User: The target is a phosphopantetheinyl transferase-like protein from Hyphomicrobium.

Target sequence: MSLRDLDVVFVDLDASRALLEHEEASTPRLSPSDRLRVDRLSGDPVRQARWRASRIATRIVLERWAGRSVRGAEFEIAAGGRPSLGDGLPHFNVSHTASVALIAVCQMSPVGVDVECQRTLSMSSERRRRIVAAADDLASVGALNPESDVDVLRAWVRLEAIAKARGSGIGVLLTEEGVIGGANRSTRETEKPSLASAALDVAPPYIAAIAADTLPSAISVRRFPARVEALQDFLR

Starting nanobody, numbered sequentially along the chain: QVQLQESGGGLVQAGGSLRLSCAASGSSDPIQYAGWYRQAPGKQREFVAISKDDDINYAGSVKGRFTISRDNAKNTVYLQMNSLEPEDTAVYYCNVLIGFEPYWGQGTQVTVSA

Here is the predicted structure of the unmutated complex.
Amino acid sequence: MSLRDLDVVFVDLDASRALLEHEEASTPRLSPSDRLRVDRLSGDPVRQARWRASRIATRIVLERWAGRSVRGAEFEIAAGGRPSLGDGLPHFNVSHTASVALIAVCQMSPVGVDVECQRTLSMSSERRRRIVAAADDLASVGALNPESDVDVLRAWVRLEAIAKARGSGIGVLLTEEGVIGGANRSTRETEKPSLASAALDVAPPYIAAIAADTLPSAISVRRFPARVEALQDFLR
Amino acid sequence: QVQLQESGGGLVQAGGSLRLSCAASGSSDPIQYAGWYRQAPGKQREFVAISKDDDINYAGSVKGRFTISRDNAKNTVYLQMNSLEPEDTAVYYCNVLIGFEPYWGQGTQVTVSA
Repeated sequence: MSLRDLDVVFVDLDASRALLEHEEASTPRLSPSDRLRVDRLSGDPVRQARWRASRIATRIVLERWAGRSVRGAEFEIAAGGRPSLGDGLPHFNVSHTASVALIAVCQMSPVGVDVECQRTLSMSSERRRRIVAAADDLASVGALNPESDVDVLRAWVRLEAIAKARGSGIGVLLTEEGVIGGANRSTRETEKPSLASAALDVAPPYIAAIAADTLPSAISVRRFPARVEALQDFLR
Repeated sequence: QVQLQESGGGLVQAGGSLRLSCAASGSSDPIQYAGWYRQAPGKQREFVAISKDDDINYAGSVKGRFTISRDNAKNTVYLQMNSLEPEDTAVYYCNVLIGFEPYWGQGTQVTVSA
């Protein structure tokens, strides 16, 4: 898989907000459903602004891959609830936390991404071990320490990325993979081929991962620019 | 210890509405993920709605009719179900993630008569 088949973009939603709003004003890309979602957040201006910025950035990145025909188009909803451009168009997934978003576009297969902010975890040793073991089983993550909060989060974002790429929720994945003591590992969804997955370098305090059918051996995470004059070069 | 209490199910005529609630108690951690799933007799459990962070997604069969929402102060998740049809008849389960642990509700029967 080449870098032209996969694009991974990290967005500081506050730093890029002015650029993103400038772009939306000059070239509207939000769909009617996007605008309704923004309106529903009017009671929380900070969340509203970040959600809006995230969706504008997502649509700018998607247009680079799928062309102008997706501008303003409604997303379809794939199995498991993930937004989709529809058949024959590139796959994508978005995760955001706090003031950042992570956007992945993959031409070849469904893709999942997840990002979390490093923090102290209130979690039993048994639960920690199960999460790390599940990540190792599904992705061969290896030498993660269940007693390390950072390593548990590394395992967690890997599992979330895998679940998103499969089109399932993390709660279903964990049940099926036995972290909770899952009862139905033989469902047709658990018979899907193994996914490739990898950690993403997104700088502290963030921890992130990606999953897809195949991945290049090195994955570059691009940063969405904060200044208008840098946008054309970023999109090239 | 986290406990989930589901409520709001029942019998309703086609075209009617119900609001399901799923209240989490026993943890000071916020809900990280909330979802509703359903299982009709003889069928596999299927996705209905998911809320993670500010992203909300619905199954195609319920989009426009169902709304998931959360009240974080009460650690409660809701599913507003409008324009109900007999095909919506199922046991509905909430699934929440709190403290990186998934929890499932006990299931709430929803029956939609013609």

Model: All structures here are computed, and every statement about binding is a prediction from a modelled interface, not a measurement.

User: The first candidate has D55S in CDR2. What happens?

Model: Predicted binding is weaker than for the starting design. The binder's Asp55 hydrogen-bonds to the target's Trp51, and the shorter, uncharged serine may be unable to keep that bond. The candidate has no reliable pose, so its new contacts are unknown.

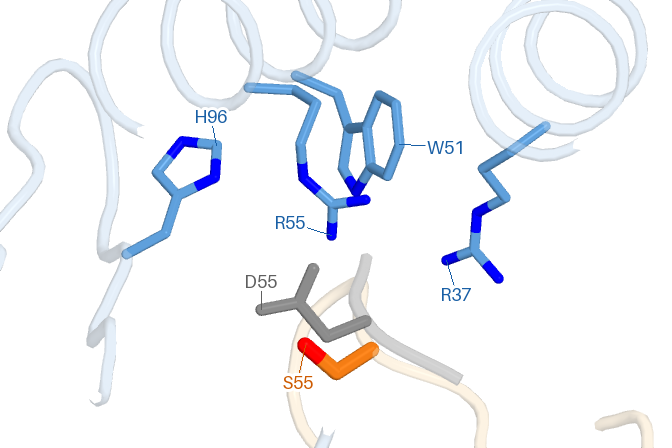
D55S near the target's Arg37, Trp51, Arg55 and His96, with the old side chain gray, the new one orange and target residues blue. Here and below, any dashes link polar atoms that lie close in one sampled model; a bond that most other predictions lack is treated as absent in the text.

User: What about F100S in CDR3?

Model: It scores below the starting design. The binder's Phe100 rests against the target's Arg119, Leu121, Met123, Leu153 and Trp156, a largely hydrophobic patch. A small polar serine would probably leave that surface uncovered, though the model cannot place this candidate with confidence.

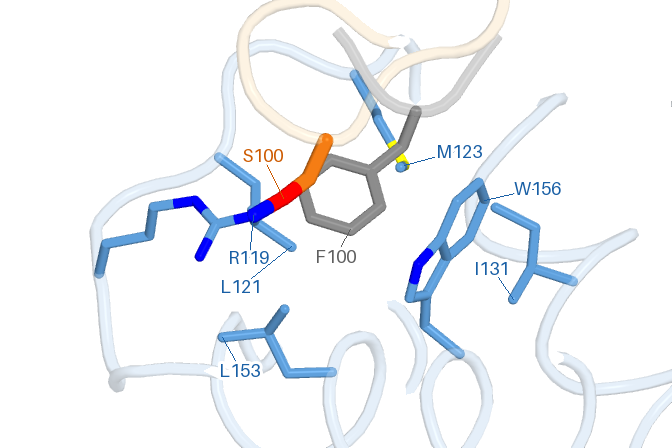
F100S with the target's Arg119, Leu121, Met123, Ile131, Leu153 and Trp156.

User: And D54E and N57S in CDR2, together with E101R in CDR3?

Model: This candidate is expected to be a weaker binder than the start. The binder's Asp54 forms a salt bridge with the target's Arg47 and backbone hydrogen bonds to Arg37 and Trp51. Its Asn57 bonds to the backbone of the target's Gly81, and its Glu101 lies against the target's Arg127.

The mutations could disturb both CDR2 contacts and bring two positive charges together. With three changes and no dependable pose, none can be singled out.

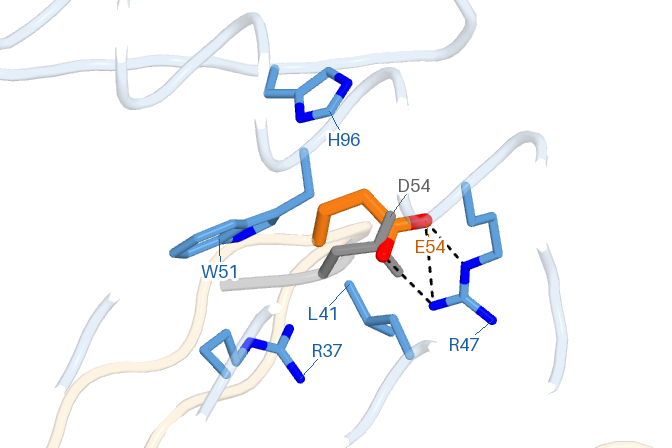
D54E among the target's Arg37, Leu41, Arg47, Trp51 and His96.

User: How does Y58V in CDR2 fare?

Model: It scores above the starting design and becomes the running best. Both tyrosine and valine only graze the target's Ile77, so the contacts do not explain the gain.

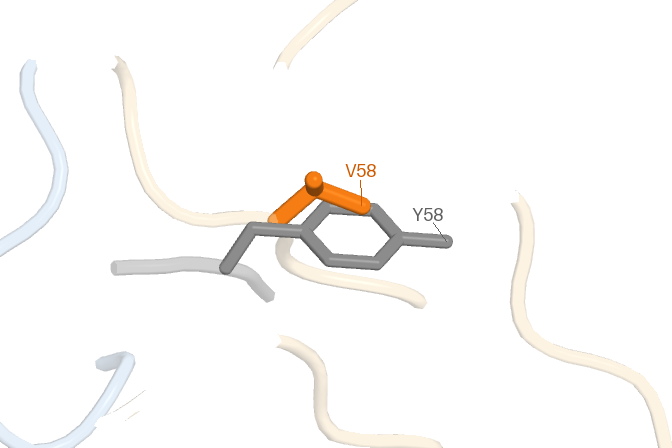
Y58V, with no target residue close enough to be drawn.

User: With Val58 carried forward, what does F100T do?

Model: Predicted binding is much weaker than for the running best, and no trustworthy pose emerges. Threonine has a methyl group that serine lacks, but it is still short and polar. It probably cannot replace the ring's contact with the target's Leu121, Met123, Leu153 and Trp156.

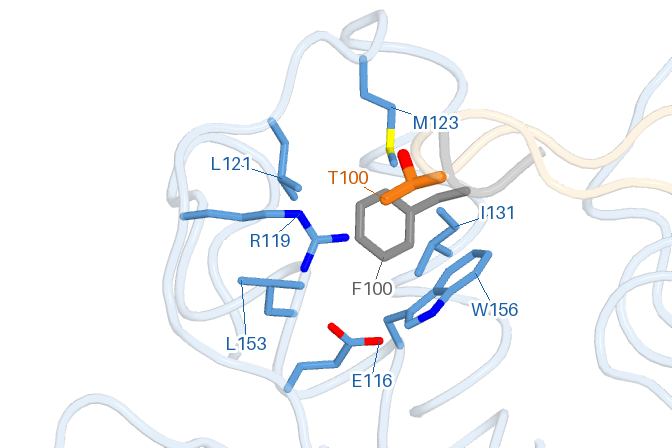
F100T beside the target's Glu116, Arg119, Leu121, Met123, Ile131, Leu153 and Trp156.

User: Suppose K52G, V58A and F100W go in together?

Model: The candidate scores about level with the running best, which stays as it is. The binder's Trp100 touches the same target residues as phenylalanine, suggesting room for a larger ring, and Ala58 still just brushes the target's Ile77. Replacing Lys52 removes a salt bridge to the target's Glu160, but also a possible repulsion from its Lys164.

Nearby, the binder's Asp54 trades its salt bridge with Arg47 for hydrogen bonds to His96. Its Asp55 loses the bond to Trp51, while its Ile50 gains contact with Gly81. Gains and losses may cancel, so no single mutation is shown to be neutral.

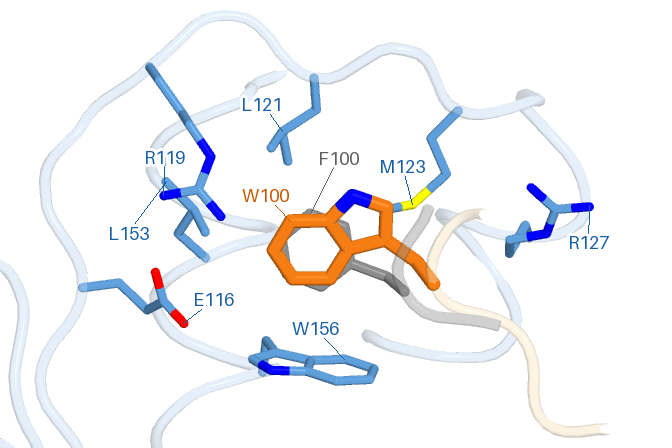
F100W with the target's Glu116, Arg119, Leu121, Met123, Arg127, Leu153 and Trp156.

User: What does F100I do on its own?

Model: It is expected to be a much weaker binder than the running best. The pose is too uncertain to read, but hydrophobicity alone is evidently not enough. Like threonine, isoleucine branches next to the backbone, and it may lack the reach to span the target's patch from Met123 to Trp156.

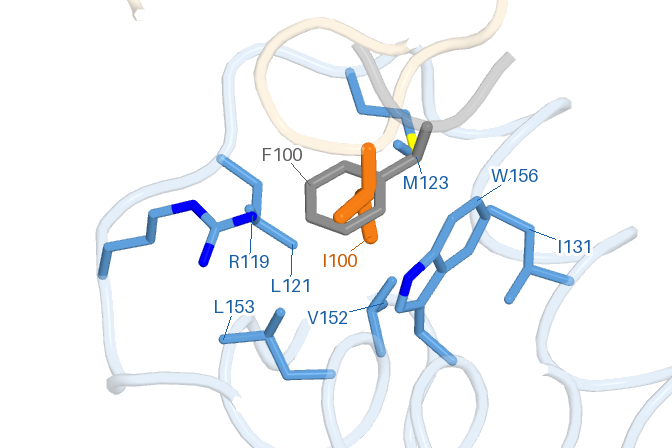
F100I near the target's Arg119, Leu121, Met123, Ile131, Val152, Leu153 and Trp156.

User: How about D29H in CDR1 with D53E and D55S in CDR2?

Model: Together they score far below the running best, with no reliable pose. The binder's Asp29 and Asp53 make only glancing contact with the target's Ser122 and His96, respectively, whereas its Asp55 supplies the hydrogen bond to Trp51. D55S is unfavorable alone and plausibly contributes here, but the effects of the other two cannot be separated.

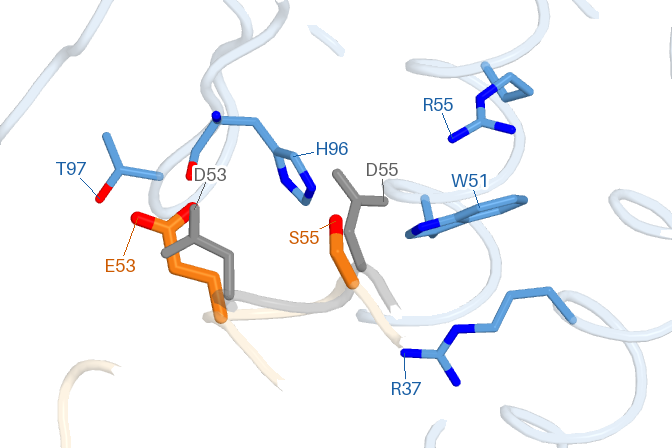
D55S and D53E laid onto the earlier design's pose, with the target's Arg37, Trp51, Arg55, His96 and Thr97.

User: What comes of E101W in CDR3?

Model: Predicted binding is stronger, making this the running best. The binder's Glu101 forms a salt bridge with the target's Arg127. Tryptophan gives that up, but lies against Arg127, Arg130 and Ile131. A broad ring can cover the hydrocarbon parts of arginines and interact with their positive charges, which may outweigh the lost charge pair.

The binder also gains a hydrogen bond from Tyr103 to the target's Arg127 and a backbone bond between Asp53 and the target's His96. Its Asp54 loses some packing against Arg47.

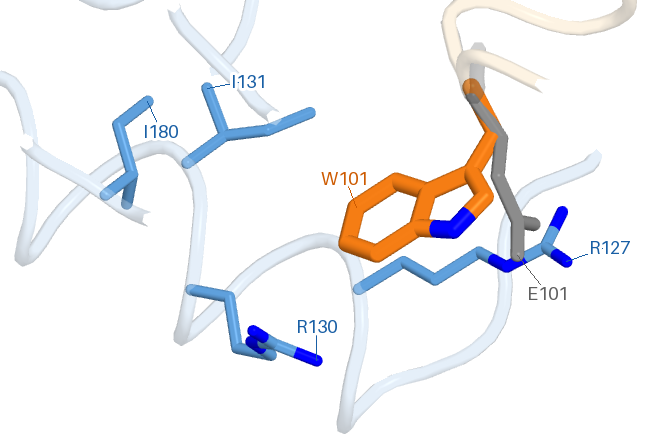
E101W with the target's Arg127, Arg130, Ile131 and Ile180.

User: And W101F, starting from that design?

Model: It scores below the running best, so Trp101 stays. Phenylalanine keeps contact with the target's Arg127 and touches Ile180, but loses Arg130 and Ile131. The site seems to favor the wider double ring.

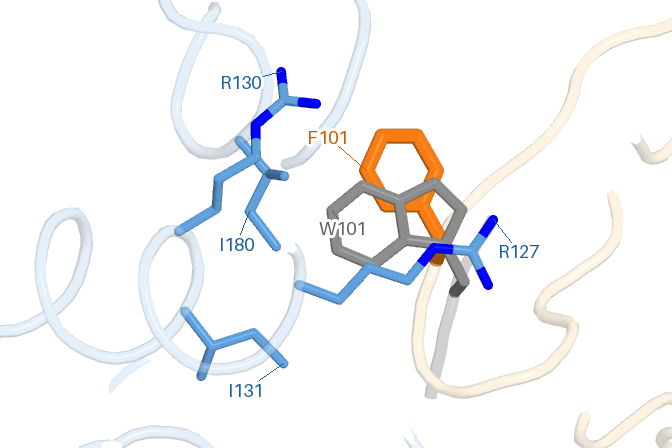
W101F beside the target's Arg127, Arg130, Ile131 and Ile180.

User: Back in CDR2, what is the result of D55Y?

Model: Predicted binding is far weaker than for the running best. Tyrosine loses the hydrogen bond to the target's Trp51 and only skims Arg37, Trp51 and Arg55. The pose shifts: the binder's Asp53 loses its backbone bond to His96, and its Asp54 packs against Trp51 while leaving Leu41.

Since serine also fares worse, this spot among the target's arginines appears to suit a compact, negatively charged hydrogen-bond acceptor.

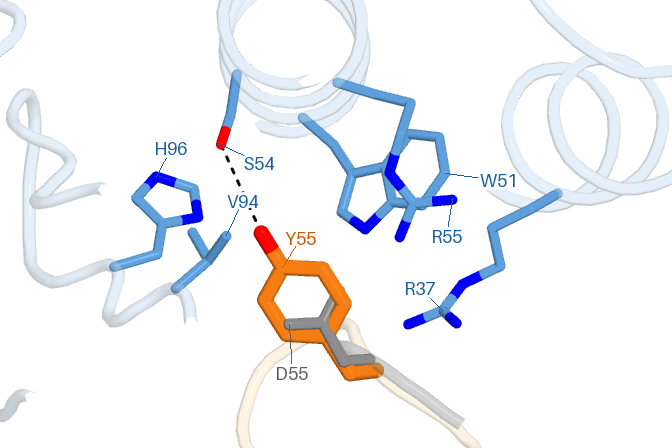
D55Y near the target's Arg37, Trp51, Ser54, Arg55, Val94 and His96.

User: What about its neighbor, with I56L?

Model: This candidate is expected to be a stronger binder and takes over as the running best. Both side chains rest on the target's Arg37. Leucine branches farther from the backbone and might fit that arginine's hydrocarbon stretch better, but the unchanged contact leaves the reason open.

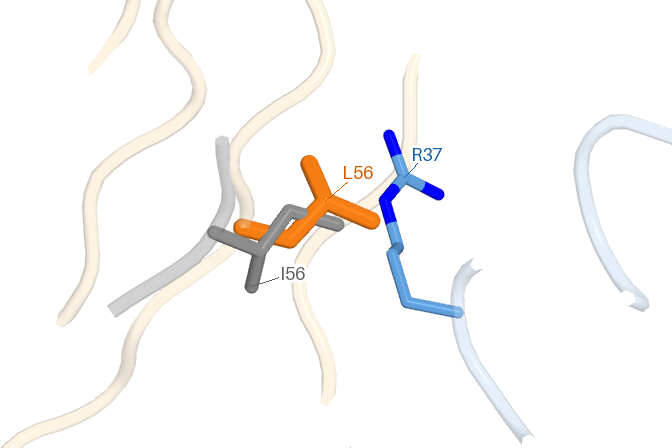
I56L against the target's Arg37.

User: How do Y33F in CDR1 and L97I and F100M in CDR3 do together?

Model: They score above the running best, and all three are carried forward. Neither tyrosine nor phenylalanine at binder position 33 holds a steady target contact here. Ile97 keeps leucine's contact with the target's Trp156 and adds Ile170. Met100 retains the target's Leu121, Met123, Leu153 and Trp156 as partners, without phenylalanine's contacts to Glu116 and Arg119. The pose shifts, and the binder's Pro102 leaves the target's Ile180.

Long, unbranched methionine may offer the reach that serine, threonine and isoleucine lack at position 100. Still, the gain belongs to the combination.

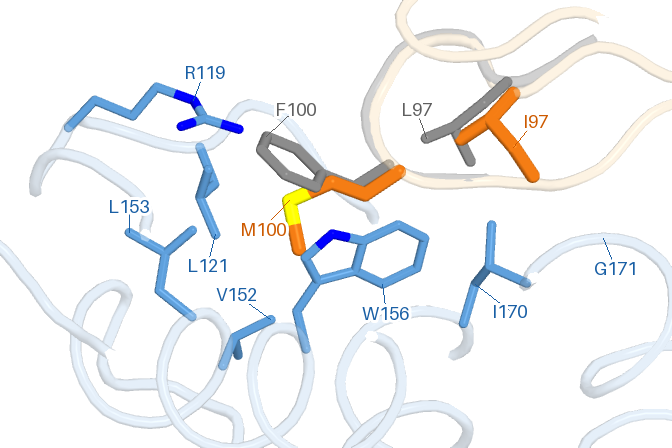
F100M and L97I with the target's Arg119, Leu121, Val152, Leu153, Trp156, Ile170 and Gly171.

User: What does D53W in CDR2 change?

Model: Predicted binding is essentially unchanged, so the running best keeps Asp53. Either side chain lies against the target's His96, and the much larger ring finds no additional partner.

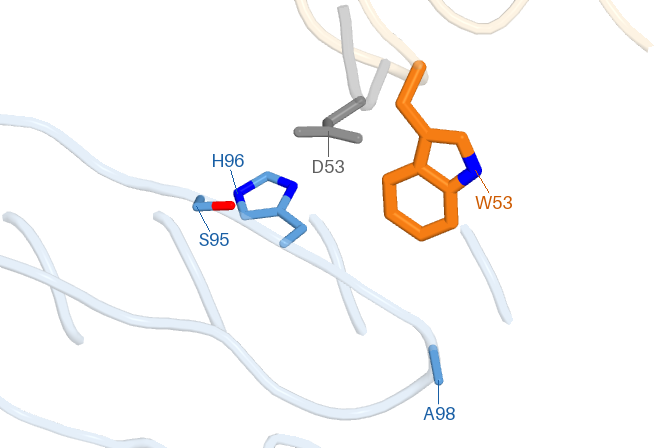
D53W beside the target's Ser95, His96 and Ala98.

User: Which design comes out best overall?

Model: The one carrying Y33F, I56L, Y58V, L97I, F100M and E101W. It is expected to be a much stronger binder than the start, with moderate confidence in its modelled interface.

Final sequence: QVQLQESGGGLVQAGGSLRLSCAASGSSDPIQFAGWYRQAPGKQREFVAISKDDDLNVAGSVKGRFTISRDNAKNTVYLQMNSLEPEDTAVYYCNVIIGMWPYWGQGTQVTVSA

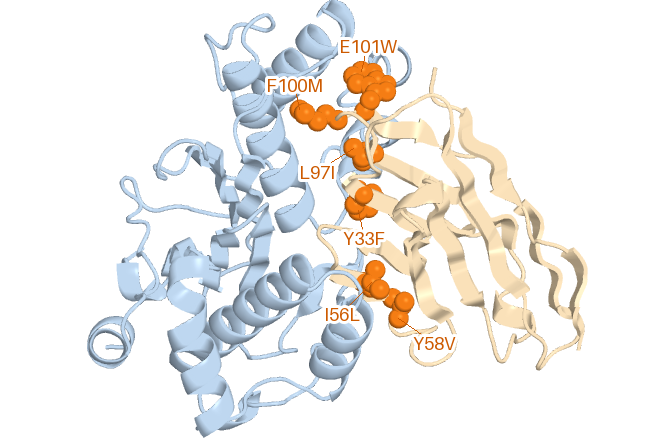
The whole final complex, with the target pale blue, the binder pale orange and side chains that differ from the start as orange spheres.

User: So what does this target want from a binder?

Model: In CDR3, the predictions favor a long or aromatic hydrophobic side chain at position 100, such as methionine or phenylalanine, covering the target's Leu121, Met123, Leu153 and Trp156. They favor tryptophan at 101, against the target's Arg127, Arg130 and Ile131. An aliphatic residue at 97 adds contact with Trp156.

In CDR2, they favor aspartate at 55, which in the final model bonds to the target's Trp51 and pairs with its Arg55, and leucine at 56 against Arg37. Valine is preferred to tyrosine at 58, for unclear reasons.

The binder's Lys52, Asp54 and Asn57 engage the target's Glu160, Arg47 and Gly81, respectively, though none is changed in isolation. Untested framework contacts complete the interface, including the binder's Phe47 on the target's Gly80 and Gly81, Arg45 with Glu176, and Tyr37 and Trp104 on Val172.

The predictions argue against serine, threonine or isoleucine at binder position 100, serine or tyrosine at 55, and shrinking Trp101 to phenylalanine.